The target is an antibiotic biosynthesis monooxygenase from Gammaproteobacteria: MSYQLIVQFKVKDGKADQFVEIMQNAKSRIAEAPGCQGVEVLLSADNPNKVVLSEVWETTELHDQYAAKMRESGSMDQMATFLDGMPESEIFEIK

The starting nanobody, numbered sequentially along its chain: QVQLVETGGGLVQAGGSLRLSCATSGFIPHLFTEGWYRQAPGKERELVASINVYGFIIYADSVKGRFTISRDNAKNTISLEMNSLKPDDTAVYYCNIAKYNSPNEGNWGQGTQVTVSS

Predicted complex (target, then binder):
């Protein structure tokens, strides 16, 4: 069926608005990737420094191909400057 | 069943450079973090640099600007280029691969010694 990826970002104090703008721009690139079926950027209602990226993927293999392209491109370097540590992520099967 | 093999350690004078490599084989989870850790005598193992599946990189403050982590996806190899080495960088360096959210549940290599002489 499909898979839900949840990525949680801890954003540095005062950086959340800039980071959300970067993530909104990234949505179109992610949505164009083969196998991507949807992308949402979420800001925590209770924690102004917690941003979540929610992606739906047709298969984990297609997600893995996208992840490898992102690693090779170095696209994550600019996002890392906004964050307090490594993003946390988990992938789920949609039932 | 993940196996990790470190190479590239050795003895180098302060100010010098080394490049460590870690070859990964076996089953690799969909979401993982790879990294280099080091342990000096009498100290706890500490993070040096890590990189996730998307290319997010974290460096320890003590190595920023001097060390560079990279990954060769075709060879399943991560590398640590170490420049401007200091005696305080002397340690056994380990590579690690861990499932997301659980770096302590990772798989470790056997380590490679780096010794920086003054």
């Amino acid at each position: 069926m499909s898979y839900q990826l949840i990525v949680q970002f801890k954003v540095k104090d005062g950086k959340a608005d800039q980071f959300v703008e970067i993530m909104q721009n990234a949505k179109s690139r992610i949505a164009e990737a083969p196998g991507c079926q949807g992308v949402e950027v979420l800001l925590s209602a209770d924690n102004p420094n917690k941003v979540v990226l929610s992606e739906v993927w047709e298969t984990t293999e297609l997600h893995d191909q996208y992840a490898a392209k992102m690693r090779e491109s170095g696209s994550m370097d600019q996002m890392a400057t906004f964050l307090d540590g490594m993003p946390e992520s988990e992938i789920f099967e949609i039932k | 069943q993940v196996q990790l093999v470190e190479t590239g350690g050795g003895l180098v004078q302060a100010g010098g450079s080394l490049r460590l490599s870690c070859a990964t084989s076996g089953f690799i989870p969909h979401l993982f973090t790879e990294g280099w850790y080091r342990q000096a005598p009498g100290k706890e193992r500490e993070l040096v640099a890590s990189i996730n599946v998307y290319g997010f990189i974290i460096y320890a403050d003590s190595v920023k600007g001097r060390f560079t982590i990279s990954r060769d996806n075709a060879k399943n190899t991560i590398s640590l280029e170490m420049n401007s080495l200091k005696p305080d960088d002397t340690a056994v360096y380990y590579c690690n691969i861990a499932k997301y959210n659980s770096p302590n549940e990772g798989n470790w290599g056997q380590g490679t010694q780096v010794t920086v002489s003054s």

Structures and binding outcomes alike come from computer prediction, not from measurement.

The first variant is S to N at position 102 in the binder's CDR3, and the predicted interface is plausibly as stable as before. Neither serine nor asparagine keeps a steady contact with the target, so exchanging one small polar side chain for another probably changes little. The starting design remains the running best.

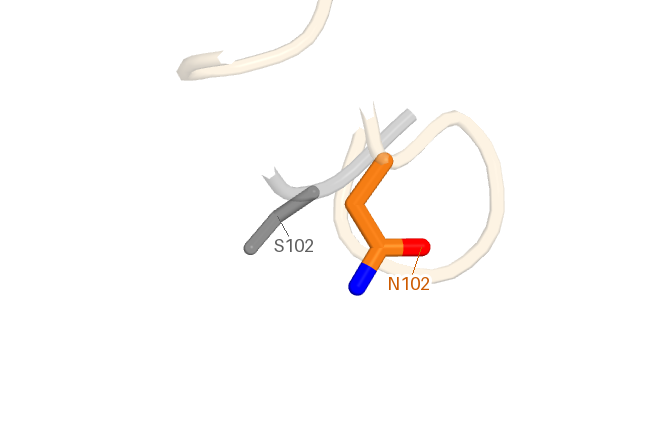
S to N at position 102, with the old side chain gray and the new one orange; target residues, blue in the close-ups, are too distant to appear here. Only one of the repeated predictions is pictured each time, with dashes for its possible hydrogen bonds; the text goes by what most predictions agree on, which may be fewer bonds.

From what the model says, L to I at position 31 in CDR1 likely diminishes binding a great deal. Leucine rests against target L5, S89, E90 and I91, while the isoleucine variant cannot be placed reliably. The two are equally large, but isoleucine branches closer to the backbone, which suggests that shape matters against these target strands.

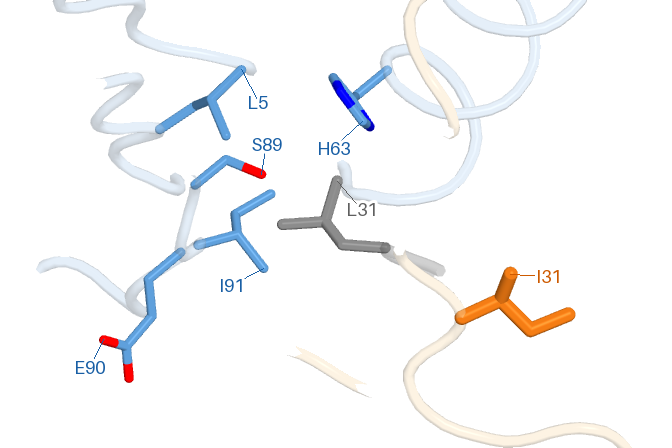
L to I at position 31, overlaid on the earlier pose with target L5, H63, S89, E90 and I91.

With F to V at position 56 in CDR2, the interface is expected to become weaker. The phenylalanine lies in a nonpolar patch made of target M76, A80, L83, M86 and P87. With valine the binding arrangement is uncertain. Valine is still hydrophobic, but probably too short to span the surface that the ring covers.

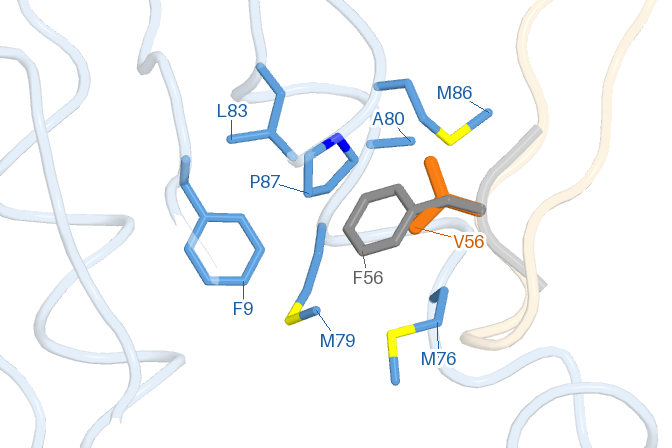
F to V at position 56, overlaid on the earlier pose near target M76, A80, L83, M86 and P87.

Engineered into the running best, Y to I at position 54 in CDR2 sharply loosens predicted binding. The tyrosine hydrogen-bonds to target H63 and packs against H63, A67 and M76, while its backbone bonds to that of target R71. Isoleucine gives no dependable pose, perhaps because it has neither the ring nor the hydroxyl.

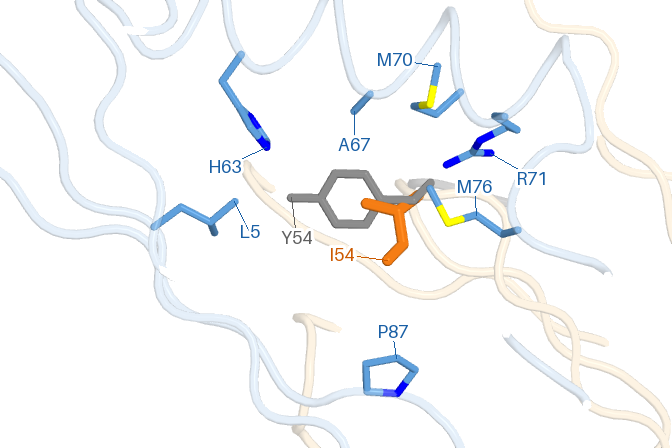
Y to I at position 54, overlaid on the earlier pose near target H63, A67, R71 and M76.

After S to G at position 50 in CDR2, the modelled interface is plausibly less stable. The serine only grazes target M86, and the model cannot settle on a placement for the glycine variant. So faint a contact does not explain the loss, although glycine's flexibility could unsettle the base of the loop.

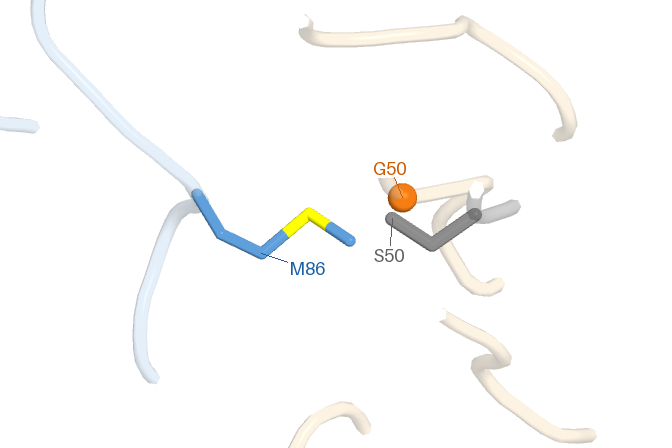
S to G at position 50, beside target M86.

S to Y at position 50 also likely diminishes binding, according to the model. A large ring replaces the serine that brushed target M86, and again no trustworthy pose emerges. Since both removing and enlarging the side chain hurt, serine may suit the local structure of the nanobody itself.

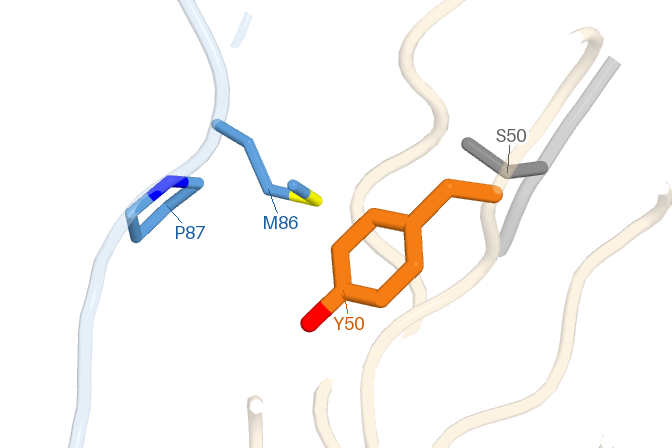
S to Y at position 50, beside target M86 and P87.

With G to Y at position 55 in CDR2, the interface is predicted to become much weaker. The glycine sits just within reach of target R71, M76 and D77, and the tyrosine variant has no well-defined placement. There may be no room for a ring, or the loop may need backbone angles that glycine adopts most easily.

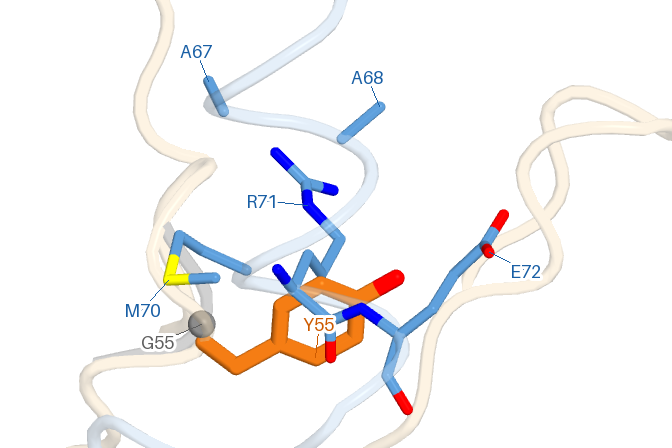
G to Y at position 55, overlaid on the earlier pose with target A67, A68, M70, R71 and E72.

The mutation Y to R at position 54 greatly loosens computed binding. Arginine is long and can donate hydrogen bonds, yet it yields no reliable arrangement to replace the tyrosine's contacts with target H63, A67 and M76. A flexible, charged side chain is presumably a poor substitute for a flat ring in this partly nonpolar spot.

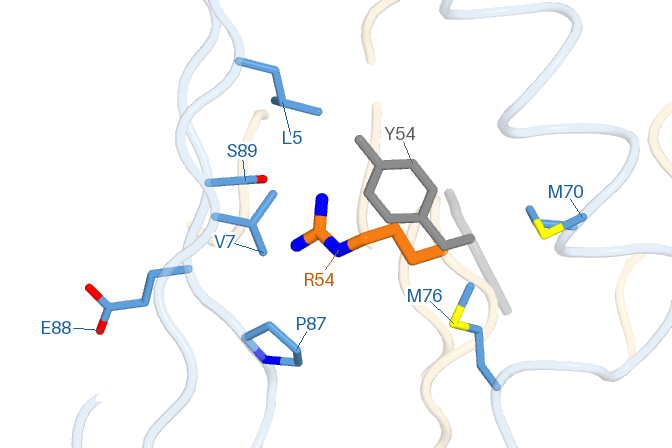
Y to R at position 54, overlaid on the earlier pose near target L5, V7, M70, M76 and P87.

The predicted interface after Y to V at position 54 is plausibly far less stable. The variant's pose is unresolved, but valine cannot supply the side-chain hydrogen bond to target H63 and offers much less surface to A67 and M76. As with isoleucine, being hydrophobic seems insufficient.

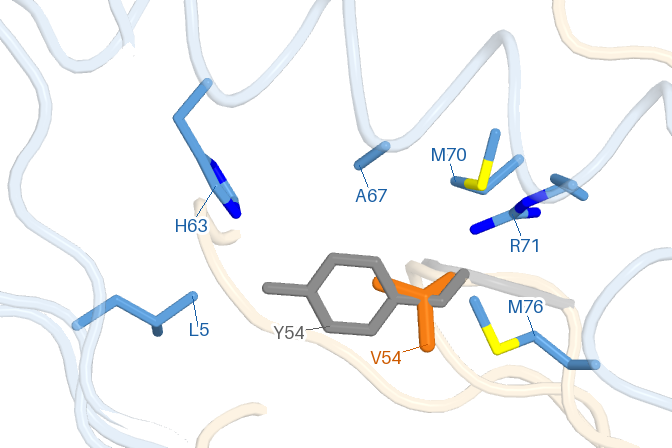
Y to V at position 54, overlaid on the earlier pose near target H63, A67, R71 and M76.

Going by the model, G to H at position 55 likely diminishes binding severely. Glycine's glancing contacts with target R71, M76 and D77 give way to an uncertain pose. Histidine is smaller and more polar than tyrosine but fares similarly, which again points to crowding or backbone strain.

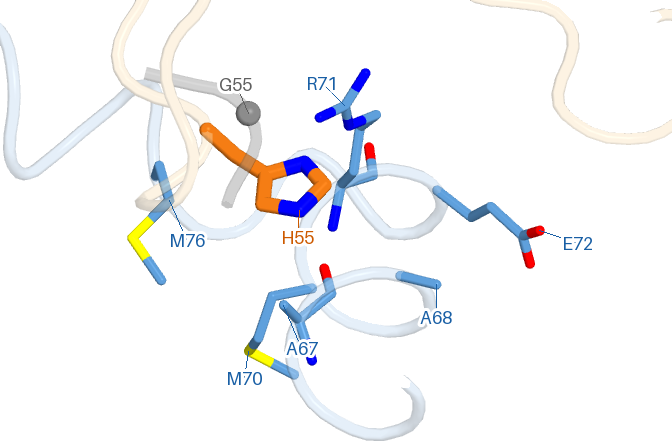
G to H at position 55, overlaid on the earlier pose near target A67, M70, R71, E72 and M76.

Under Y to G at position 54, the interface is expected to become far weaker. This removes the whole side chain that met target H63, A67 and M76, and no convincing complex results. Glycine could in principle keep the backbone bond to target R71, so the side chain itself appears important.

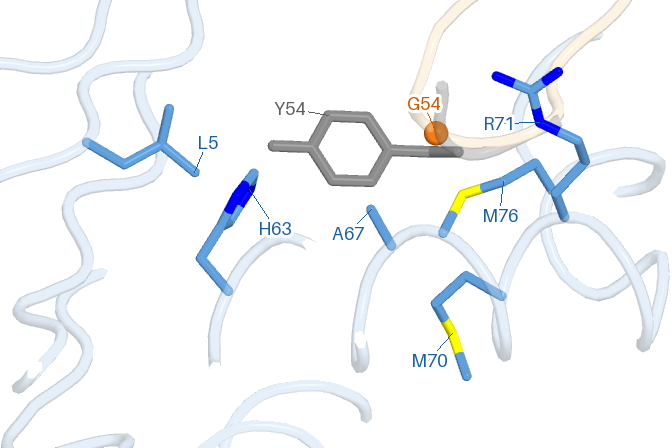
Y to G at position 54, overlaid on the earlier pose near target H63, A67, R71 and M76.

Engineered into the running best, still the starting design, N to F at position 52 in CDR2 tightens predicted binding. Asparagine packed only against target M86, whereas phenylalanine reaches F9, L83 and P87, nonpolar residues that should suit an aromatic ring.

The pose also shifts. Binder F27 meets target D64, and binder H30 now bonds to D64 through its backbone instead of its side chain. Binder L31 leaves target L5 and E90 and gains a backbone hydrogen bond to target R71. The variant becomes the running best, and F52 is carried forward.

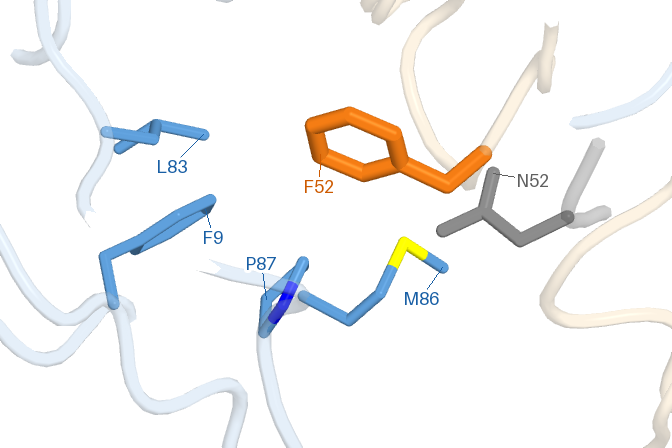
N to F at position 52, with target F9, L83, M86 and P87.

After F to W at position 32 in CDR1, the computed interface is plausibly less stable. In the shifted pose, the phenylalanine lies against target V7, P87, E88 and S89, with a backbone hydrogen bond to target R71. Tryptophan keeps only that bond. Binder I57 picks up target D77, but binder F52 loses target F9 and L83, and binder Y100 loses its hydrogen bond to target H63. The larger ring seems to fit poorly and disturb its neighbours, and F32 stays.

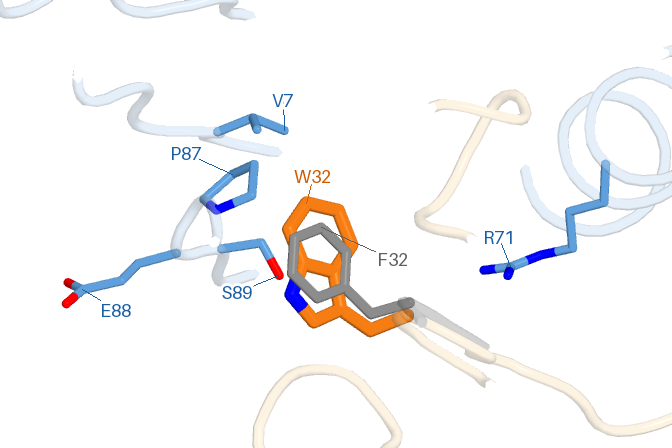
F to W at position 32, with target V7, R71, P87, E88 and S89.

From what the model says, Y to L at position 100 in CDR3 likely enhances binding. The tyrosine touched target L5, H63, S89 and I91 and hydrogen-bonded to H63, while leucine simply leans on target M86.

That local trade does not explain the gain, but the pose moves again. Binder H30 recovers its side-chain hydrogen bond and packing with target D64, and binder L31 returns to target L5. Their backbone bonds are lost, as is binder F27's contact with D64. The smaller leucine may let CDR1 seat better. L100 joins F52 in the running best.

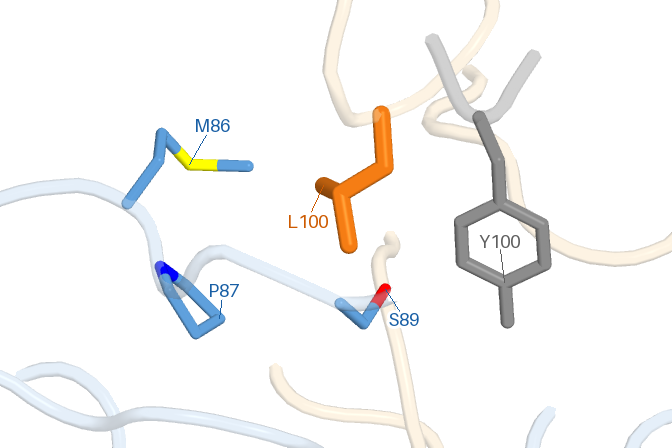
Y to L at position 100, with the old binder overlaid on the new pose beside target M86, P87 and S89.

With V to R at position 53 in CDR2, the interface is predicted to become weaker. Valine only skims target V7, R71, P87 and S89. Arginine makes a salt bridge with target E55, a hydrogen bond to H63 and a backbone bond to R71.

However, the binder shifts. Its L31 comes off target L5 and S89, and its H30 stops packing against target D64, although both gain backbone bonds and H30 reaches target I91. The new polar contacts may not repay the lost packing and the cost of burying a charge. V53 is retained.

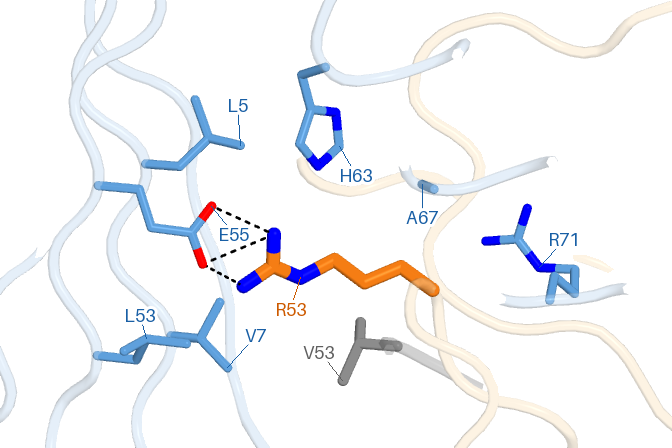
V to R at position 53, near target V7, E55, H63 and R71.

Built into the running best, T to V at position 33 in CDR1 greatly tightens modelled binding. Both residues sit against target M86, but valine has a methyl in place of threonine's hydroxyl, plausibly a better match for methionine. Elsewhere, binder H30 gains target I91, binder F56 gains target A80, and binder I57 forms a backbone-to-backbone hydrogen bond with target D77. The benefit may therefore come from a snugger fit across the interface. V33 is carried forward with F52 and L100.

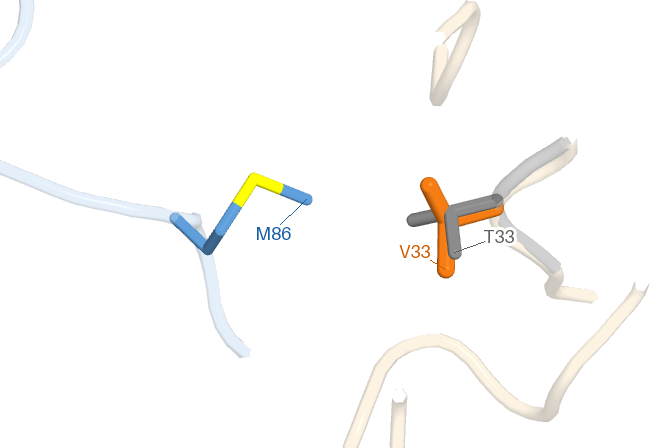
T to V at position 33, beside target M86.

The predicted interface after G to S at position 55 is plausibly less stable. Glycine lightly touches target M70, R71, M76 and D77. Serine packs against target G74 and M76 and hydrogen-bonds to the backbones of S75, M76 and D77. Next door, though, binder Y54 leaves target V7 and F9 for Y66, A67 and M70, and binder H30 loses target I91. Even a small side chain here seems to alter how the loop sits, and the glycine stays.

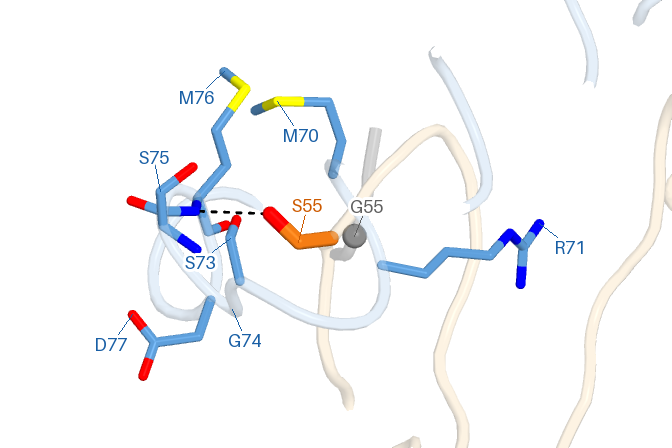
G to S at position 55, near target G74, S75, M76 and D77.

The best design overall combines T to V at position 33, N to F at position 52 and Y to L at position 100. It has a confidently modelled interface and is predicted to bind far better than the start: QVQLVETGGGLVQAGGSLRLSCATSGFIPHLFVEGWYRQAPGKERELVASIFVYGFIIYADSVKGRFTISRDNAKNTISLEMNSLKPDDTAVYYCNIAKLNSPNEGNWGQGTQVTVSS

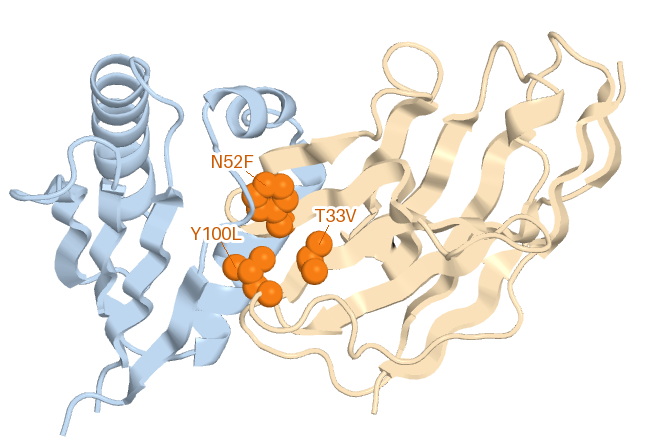
The final complex, with the target pale blue, the binder pale orange and the side chains that differ from the start as orange spheres.

Against this target, the predictions favor an aromatic CDR2 on a broad nonpolar surface. Binder F52 covers target A80, L83, M86 and P87, and binder F56 sits among target F9, F19, M76, M79, A80 and L83. Binder Y54 ends up against target V7, F9, I30 and L53, with a hydrogen bond to E55. Every replacement of that tyrosine fares badly, though all are tested in the starting design, where it has different partners.

Around that core, they favor modest hydrophobic side chains: binder L31 on target L5 and S89 to I91, binder V33 on target M86, and binder L100 on target P87. Polar contacts complete the modelled interface, including binder H30 with target D64, binder E34 in a salt bridge with target R71, and the backbone of binder I57 with target D77, although no variant tests those positions directly.

The predictions argue for keeping the binder's G55 and S50, and against isoleucine at 31, tryptophan at 32, arginine at 53 or giving up the rings at 54 and 56. Be wary of extra hydrogen bonds or salt bridges when they come at the expense of existing packing.